# Antibody substitutions against a HicB-like antitoxin

A lysine, its long, positively charged side chain carried on a loop, is the landmark of this site. The target is a HicB-like antitoxin domain-containing protein from Lactobacillus, and the binder is an antibody Fv.

Target sequence: MNHKIVTYPAIFKPLENDVYVISFPDVKGAITEGQGLKDAMKMAADTLASRLYNKEKLPKSSNPKDIKTADDGSFVASVSADLTEAYRDRIDYQI

Starting binder: VH: QVQLVQSGAEVKKPGASVKVSCKASGYTFLLHEINWVRQAPGQGLEWMGDINPFTDDTQYDKKFQGRVTMTRDTSISTAYMELSRLRSDDTAVYYCARFGYPLGGVDPRDVWGQGTTVTVSS VL: DIQMTQSPSFLSASVGDRVTITCRASQGVDDDLAWYQQKPEKAPKRLIYAASNLESGVPSRFSGSGSGTEFTLTISSLQPEDFATYYCQQLEYLPFTFGQGTKLEIK

Structure prediction before any mutation:
Amino acid sequence: MNHKIVTYPAIFKPLENDVYVISFPDVKGAITEGQGLKDAMKMAADTLASRLYNKEKLPKSSNPKDIKTADDGSFVASVSADLTEAYRDRIDYQI
Amino acid sequence: QVQLVQSGAEVKKPGASVKVSCKASGYTFLLHEINWVRQAPGQGLEWMGDINPFTDDTQYDKKFQGRVTMTRDTSISTAYMELSRLRSDDTAVYYCARFGYPLGGVDPRDVWGQGTTVTVSS
Amino acid sequence: DIQMTQSPSFLSASVGDRVTITCRASQGVDDDLAWYQQKPEKAPKRLIYAASNLESGVPSRFSGSGSGTEFTLTISSLQPEDFATYYCQQLEYLPFTFGQGTKLEIK
Repeated sequence: MNHKIVTYPAIFKPLENDVYVISFPDVKGAITEGQGLKDAMKMAADTLASRLYNKEKLPKSSNPKDIKTADDGSFVASVSADLTEAYRDRIDYQI
Repeated sequence: QVQLVQSGAEVKKPGASVKVSCKASGYTFLLHEINWVRQAPGQGLEWMGDINPFTDDTQYDKKFQGRVTMTRDTSISTAYMELSRLRSDDTAVYYCARFGYPLGGVDPRDVWGQGTTVTVSS
Repeated sequence: DIQMTQSPSFLSASVGDRVTITCRASQGVDDDLAWYQQKPEKAPKRLIYAASNLESGVPSRFSGSGSGTEFTLTISSLQPEDFATYYCQQLEYLPFTFGQGTKLEIK
């Protein structure tokens, strides 16, 4: 059993009330938010999977150390998604 | 309720610059990239570039590299496109647009501004 | 740059006709293709995203298909409000190029 696992760096920006906005510099349109860090990581992984699950060519993943962050509490974390599992869920769409 | 409202029409001479604004309302500005697309009279659509309002990162079509600057002010939910060293063939309607993606929890609808006519004539 | 070529560039058709517009990419773009409708003096409106997904509020007579390099937009029974210009756009590789457009006019 071979799952296709991908990992991309994401920028997490903390906002008021324990909200995080997350963006993937390497993945166009992959921006989301979460309530608390645990939820933010889950939302980031779901967003990554949703953008990439059916791609034959994946975007190149940046080195996390090359990603600049603002001096506002923002930080970089690596986020992984299981694209094999995401592909299997394809027919169960959310609109 | 979700809308992009652009600044008014501009008339410019060759060599000048123009800065078009695009004010977002009805959604969380940081959650969606803003794209700029232009259309010359009687011509098709031409993608110019985009900006990620969260990271301030920009991507430009190389055709405009060196003449275009895309910025944003998150405190007023507004994106800007500035095009310098204008030529007569820059005469066009300039649109800002939010291209939606069907991501979990994020509104997937595309939204376009009403367009800003820029006329470059001597 | 990826060239997006639409066929035909111009199409004359009658209400009730089945219309097919094609879009060919010079390189594979997976399913990262959108279809837009534009009426005179108006901003474009997205009809289809990710090659085949119908935008909310778009009539079901519109459909999209294809992947890689060849894509189609089909209108199953043309209505008077469908006379417009149609564009494809690829969103896989920078710059995110549009096709040249297909103008659909009444016969």

Binder residues are marked HC (heavy chain) or LC (light chain) and numbered sequentially along each chain; unmarked residues belong to the target. All structures and binding changes here come from computation, with none measured. Each mutant is built on and compared with the baseline, the best design so far.

## HC Gly104 to Pro

Problem: HC Gly104 sits in CDR-H3, its contacts unknown because the starting binder cannot be placed reliably. How would predicted binding shift with proline?

Solution: It would strengthen greatly, making this the baseline. HC Pro104 rests against helix residues Asp46 and Thr47, and its backbone hydrogen-bonds to Thr32. The ring may stiffen the loop while adding packing surface.

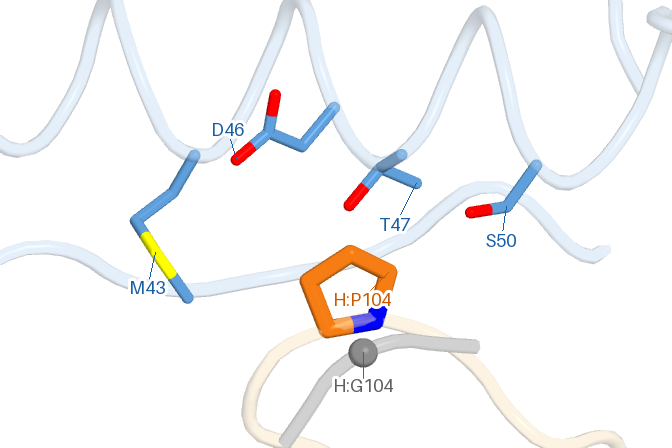
HC Gly104 to Pro near Asp46 and Thr47, with the old residue gray, the new orange and target residues blue. Only one of the repeated predictions is pictured each time, with dashes for its possible hydrogen bonds; the text goes by what most predictions agree on, which may be fewer bonds.

## HC Phe54 to Ala

Problem: In CDR-H2, HC Phe54 covers Ile11, Lys13, Val21, Ile22 and Ser23. What is the expected affinity change with alanine?

Solution: An increase, so the substitution is kept. Alanine only grazes this surface and HC Pro104 loses its hydrogen bond, but HC Glu33, HC Thr55 and HC Tyr101 gain packing. Removing bulk perhaps lets neighboring loops settle closer.

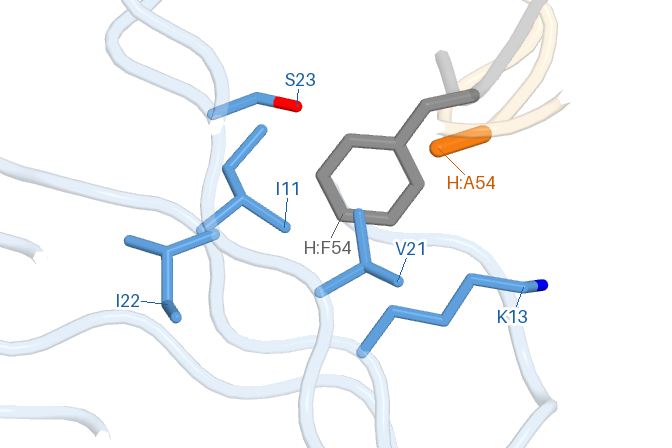
HC Phe54 to Ala beside Ile11, Lys13, Val21 and Ser23.

## HC Leu30 to Gly, Asn52 to Met, Val106 to Arg

Problem: HC Leu30 (CDR-H1) contacts Leu15 and Val21, HC Asn52 (CDR-H2) hydrogen-bonds to Ser23, and HC Val106 (CDR-H3) brushes Ile31. Does this mutant weaken or strengthen the modelled association?

Solution: It weakens it greatly, leaving no dependable pose. Lost packing, a lost hydrogen bond or arginine's bulk could each contribute.

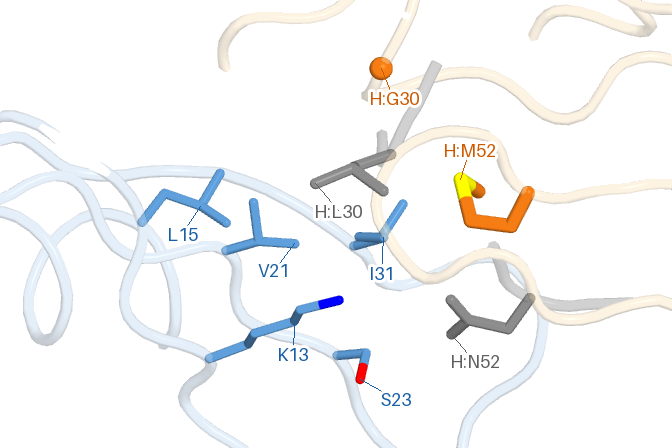
HC Leu30 to Gly and Asn52 to Met near Leu15, Val21 and Ser23.

## HC Leu103 to Gly, Pro104 to Gly; LC Phe96 to Tyr

Problem: HC Leu103 (CDR-H3) contacts Thr47 and Arg51; HC Pro104, Asp46, Thr47 and Ser50; and LC Phe96 (CDR-L3), Lys28. Claim: this mutant is a better predicted binder. Agree or disagree?

Solution: Disagree; it is about equal, and the baseline stays. The glycines make only faint contact, while LC Tyr96 and now HC Tyr101 lie against Lys28. The contacts do not explain why losing proline is tolerated here.

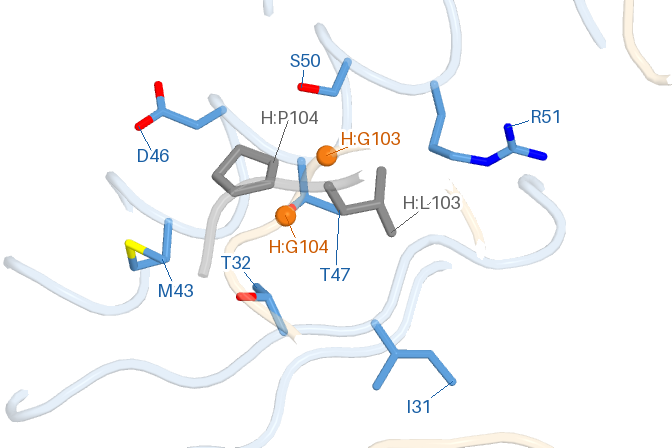
HC Leu103 to Gly and Pro104 to Gly near Thr47, Ser50 and Arg51.

## HC Thr55 to Ile, Tyr101 to Gly, Pro104 to Ala

Problem: HC Thr55 (CDR-H2) meets Ile11, HC Tyr101 (CDR-H3) meets Gly29 and Arg51, and HC Pro104 lies on the helix. Is predicted binding lost?

Solution: Yes, it declines sharply. In a different pose, HC Ile55 skims Arg51, HC Ala104 skims Tyr53 and Thr84, and HC Gly101 holds nothing steadily. Removing both rings may unseat CDR-H3.

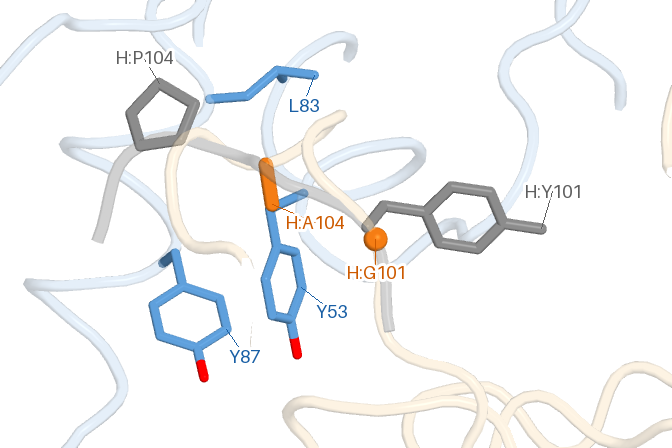
HC Pro104 to Ala and Tyr101 to Gly near Tyr53, Leu83 and Tyr87, with the old binder overlaid on the new pose.

## HC Thr55 to Gln

Problem: HC Thr55 leans on Ile11 in a target strand. How would predicted binding shift with glutamine?

Solution: It would likely weaken. Glutamine keeps that contact and adds hydrogen bonds to Ser74 and the Ala70 backbone, but LC Asp30 loses its bond to Glu56. The contacts give no clear reason for the decline.

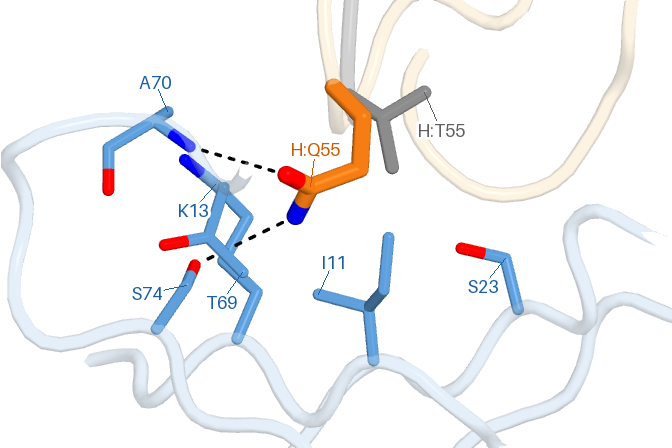
HC Thr55 to Gln with Ile11, Ala70 and Ser74.

## LC Tyr93 to Trp

Problem: LC Tyr93 (CDR-L3) just reaches Lys57. What is the expected affinity change with tryptophan?

Solution: None to speak of, so tyrosine stays. The larger ring also only grazes Lys57, suggesting a peripheral position.

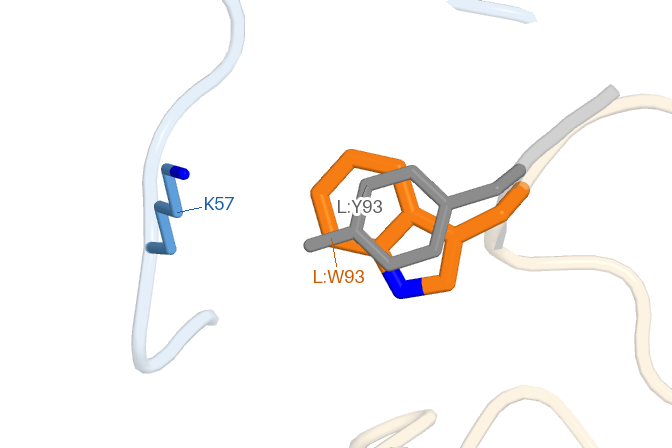
LC Tyr93 to Trp beside Lys57.

## HC Pro102 to Tyr; LC Asp30 to Asn, Asp31 to Leu

Problem: HC Pro102 (CDR-H3) brushes Ser50. In CDR-L1, LC Asp30 hydrogen-bonds to the backbone of like-charged Glu56, and LC Asp31 to Asn54. Does the modelled association weaken or strengthen?

Solution: Neither, and the baseline stands. HC Tyr102 finds no lasting partner, and both LC hydrogen bonds disappear. Relief of charge repulsion may offset the losses, or these bonds may matter little.

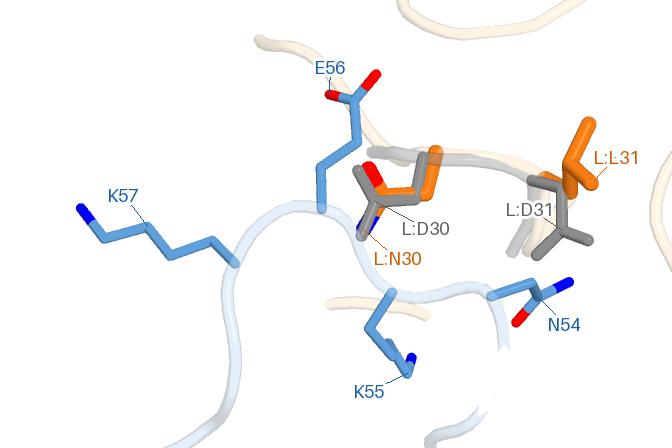
LC Asp30 to Asn and Asp31 to Leu near Asn54, Lys55 and Glu56.

## HC Leu31 to His, Asp50 to Ser, Val106 to Thr

Problem: HC Leu31 (CDR-H1) nestles against Val21, Thr32 and Glu33, HC Asp50 (CDR-H2) salt-bridges Lys28, and HC Val106 skims Ile31. Claim: predicted binding improves. Agree or disagree?

Solution: Disagree; it is predicted to be far worse. The pose shifts, HC His31 hydrogen-bonds to Glu33, and the other two lose steady contact. Reduced nonpolar packing and the missing salt bridge may act together.

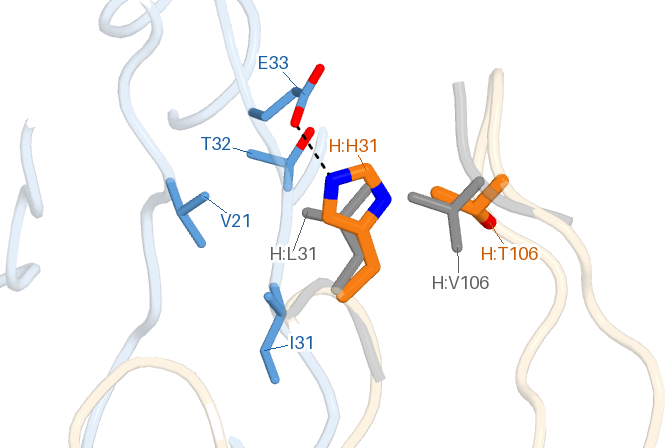
HC Leu31 to His and Val106 to Thr near Val21, Ile31 and Glu33.

## HC Tyr101 to Phe, Leu103 to Val; LC Asp32 to Glu

Problem: HC Tyr101 contacts Gly29 and Arg51, HC Leu103 contacts Thr47 and Arg51, and LC Asp32 (CDR-L1) salt-bridges Arg51 and Lys55. Is predicted binding lost?

Solution: No, it is gained, and all three enter the baseline. Those contacts persist, while HC Phe101 adds packing against Lys28 and LC Glu32 against Lys55. Thr32 regains its hydrogen bond with HC Pro104 and meets HC Val106. The fit may be snugger, though no single substitution can be credited.

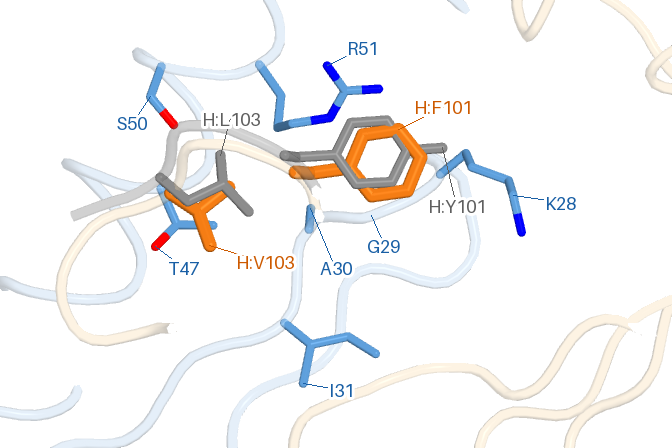
HC Tyr101 to Phe and Leu103 to Val among Lys28, Thr47 and Arg51.

## LC Asp31 to Asn

Problem: LC Asp31 hydrogen-bonds to Asn54. How would predicted binding shift with a neutral amide?

Solution: It would probably not shift, so aspartate stays. The bond fades to a light touch, while LC Asp30 gains one to the Lys57 backbone, possibly compensating.

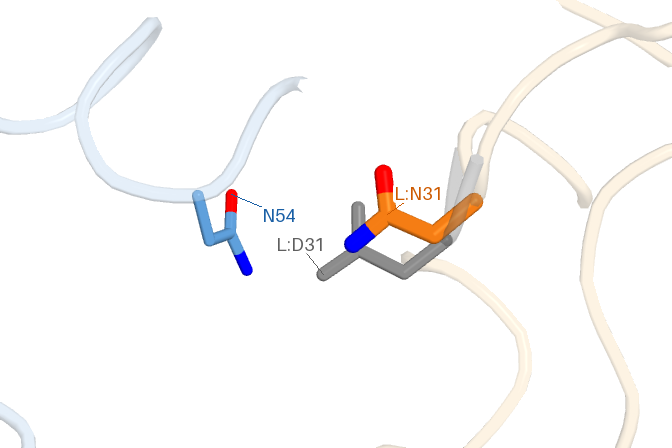
LC Asp31 to Asn beside Asn54.

## HC Phe101 to Tyr

Problem: HC Phe101 lies against Lys28, Gly29 and Arg51. What affinity change is expected from restoring the hydroxyl?

Solution: Essentially none, and phenylalanine is retained. Tyrosine touches the same residues, so the earlier gain probably owes more to HC Val103, LC Glu32 or both.

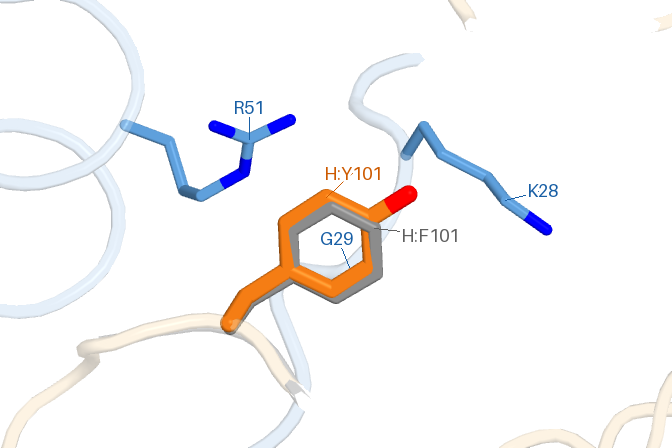
HC Phe101 to Tyr with Lys28, Gly29 and Arg51.

## HC Asp50 to Lys, Asp57 to Pro, Phe101 to Lys

Problem: HC Asp50 and HC Phe101 both engage Lys28, while HC Asp57 (CDR-H2) has no stable contact. Does the modelled association weaken or strengthen?

Solution: It weakens severely, and the binder cannot be placed reliably. The added lysines plausibly repel Lys28 and Arg51, though proline could also distort CDR-H2.

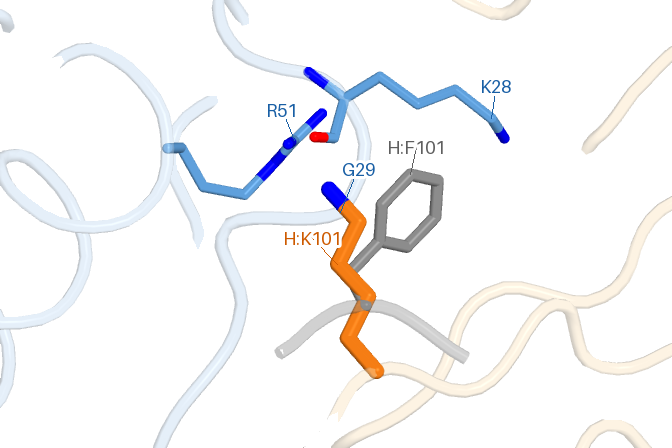
HC Phe101 to Lys, overlaid on the baseline pose, near Lys28, Gly29 and Arg51.

## HC Asp50 to Tyr, Phe101 to Thr, Pro102 to Ser

Problem: HC Asp50 pairs with Lys28, HC Phe101 spans Lys28, Gly29 and Arg51, and HC Pro102 grazes Ser50. Claim: this mutant is predicted to bind better. Agree or disagree?

Solution: Disagree; it is about equal and is not kept. HC Thr101 still contacts Gly29 and Arg51, and HC Ser102 grazes Ser50. Lys28 loses its salt bridges to HC positions 33 and 50, a tolerance the contacts leave unexplained.

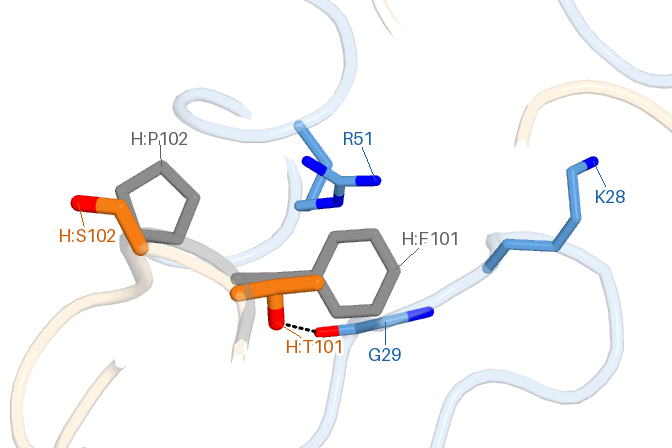
HC Phe101 to Thr and Pro102 to Ser near Lys28, Gly29 and Arg51.

## HC Thr55 to Ile, Phe101 to Gly, Pro104 to Ala

Problem: HC Thr55 touches Ile11, HC Phe101 links the Lys28 loop to Arg51, and HC Pro104 engages Thr32, Asp46 and Thr47. Is predicted binding lost?

Solution: Yes, it declines. HC Ile55 reaches Ile11 and Ser23, but HC Gly101 loses contact and HC Ala104 only skims Thr32 and Thr47. Thinner CDR-H3 packing is a likely cause.

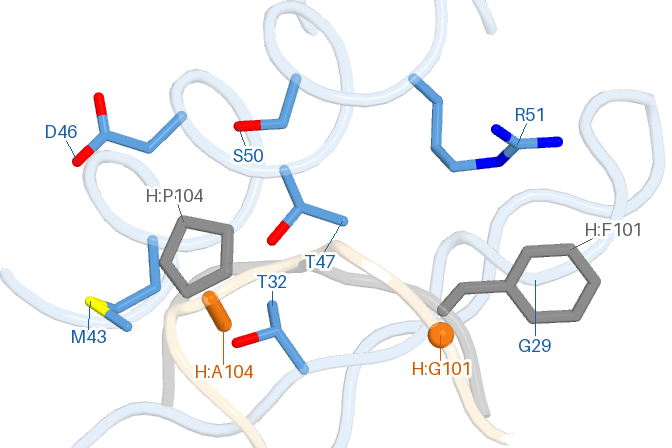
HC Phe101 to Gly and Pro104 to Ala near Gly29, Thr32 and Thr47.

## LC Asp30 to Gly

Problem: LC Asp30 touches Lys55 and hydrogen-bonds to the Glu56 backbone. How would predicted binding shift with glycine?

Solution: Probably not at all, so the baseline holds. Glycine makes no steady contact, but shedding a negative charge near Glu56 may balance that.

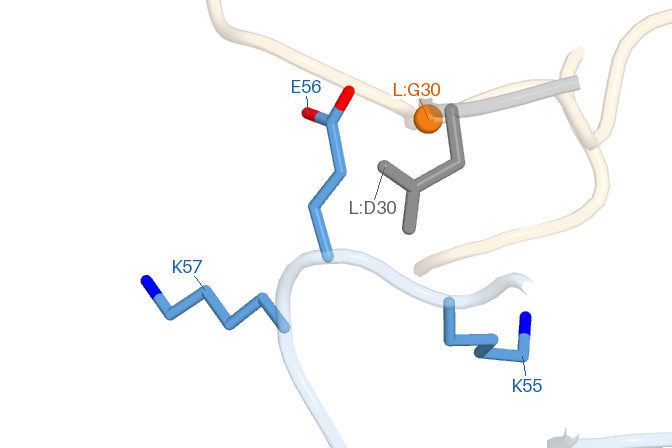
LC Asp30 to Gly beside Lys55, Glu56 and Lys57.

## HC Leu31 to Ile, Phe101 to Asn, Pro104 to Ser

Problem: HC Leu31 contacts Val21, Thr32 and Glu33, while HC Phe101 and HC Pro104 cover the Lys28 loop and the helix. What is the expected affinity change?

Solution: A decrease. HC Ile31 loses Thr32, HC Asn101 retains only Arg51, and HC Ser104 keeps the backbone bond to Thr32 without helix packing. These small losses probably add up.

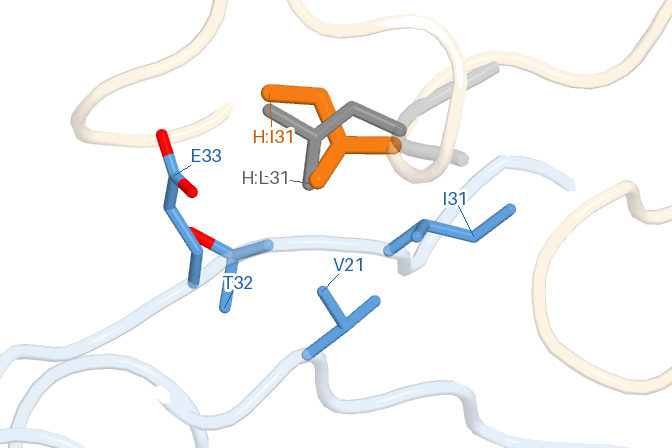
HC Leu31 to Ile with Val21, Thr32 and Glu33.

## What this target wants

The best design carries HC Phe54 to Ala, Tyr101 to Phe, Leu103 to Val and Gly104 to Pro, plus LC Asp32 to Glu. It has a confidently modelled interface and far better predicted binding than the start.

Final binder: VH: QVQLVQSGAEVKKPGASVKVSCKASGYTFLLHEINWVRQAPGQGLEWMGDINPATDDTQYDKKFQGRVTMTRDTSISTAYMELSRLRSDDTAVYYCARFGFPVPGVDPRDVWGQGTTVTVSS VL: DIQMTQSPSFLSASVGDRVTITCRASQGVDDELAWYQQKPEKAPKRLIYAASNLESGVPSRFSGSGSGTEFTLTISSLQPEDFATYYCQQLEYLPFTFGQGTKLEIK

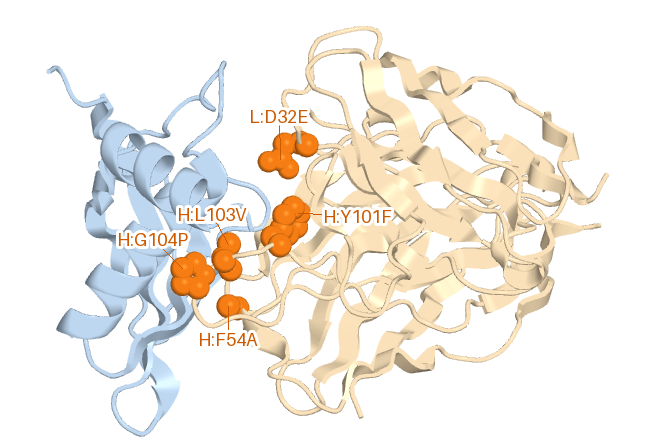
The final complex, with the target pale blue, the binder pale orange and substituted side chains as orange spheres.

The predictions favor a CDR-H3 packed against the target helix, with proline at HC 104, valine at HC 103 and either phenylalanine or tyrosine at HC 101. Proline has the strongest support, although one mutant with glycines at both HC 103 and 104 does without it. Along the strands, they favor a small residue at HC 54 and threonine over glutamine at HC 55. HC Leu30, HC Leu31 and HC Asn52 also appear useful, though none is tested alone.

In the favored model, acids face the target's positive charges: HC Glu33 and HC Asp50 at Lys28, LC Glu32 at Arg51 and Lys55, and LC Glu92 at Lys55. The Lys28 bridges are dispensable in one mutant, and LC positions 30, 31 and 93 tolerate the substitutions tried. The combinations to avoid, by these predictions, put positive charge near Lys28 and Arg51 or strip packing from HC 101 and HC 104 together.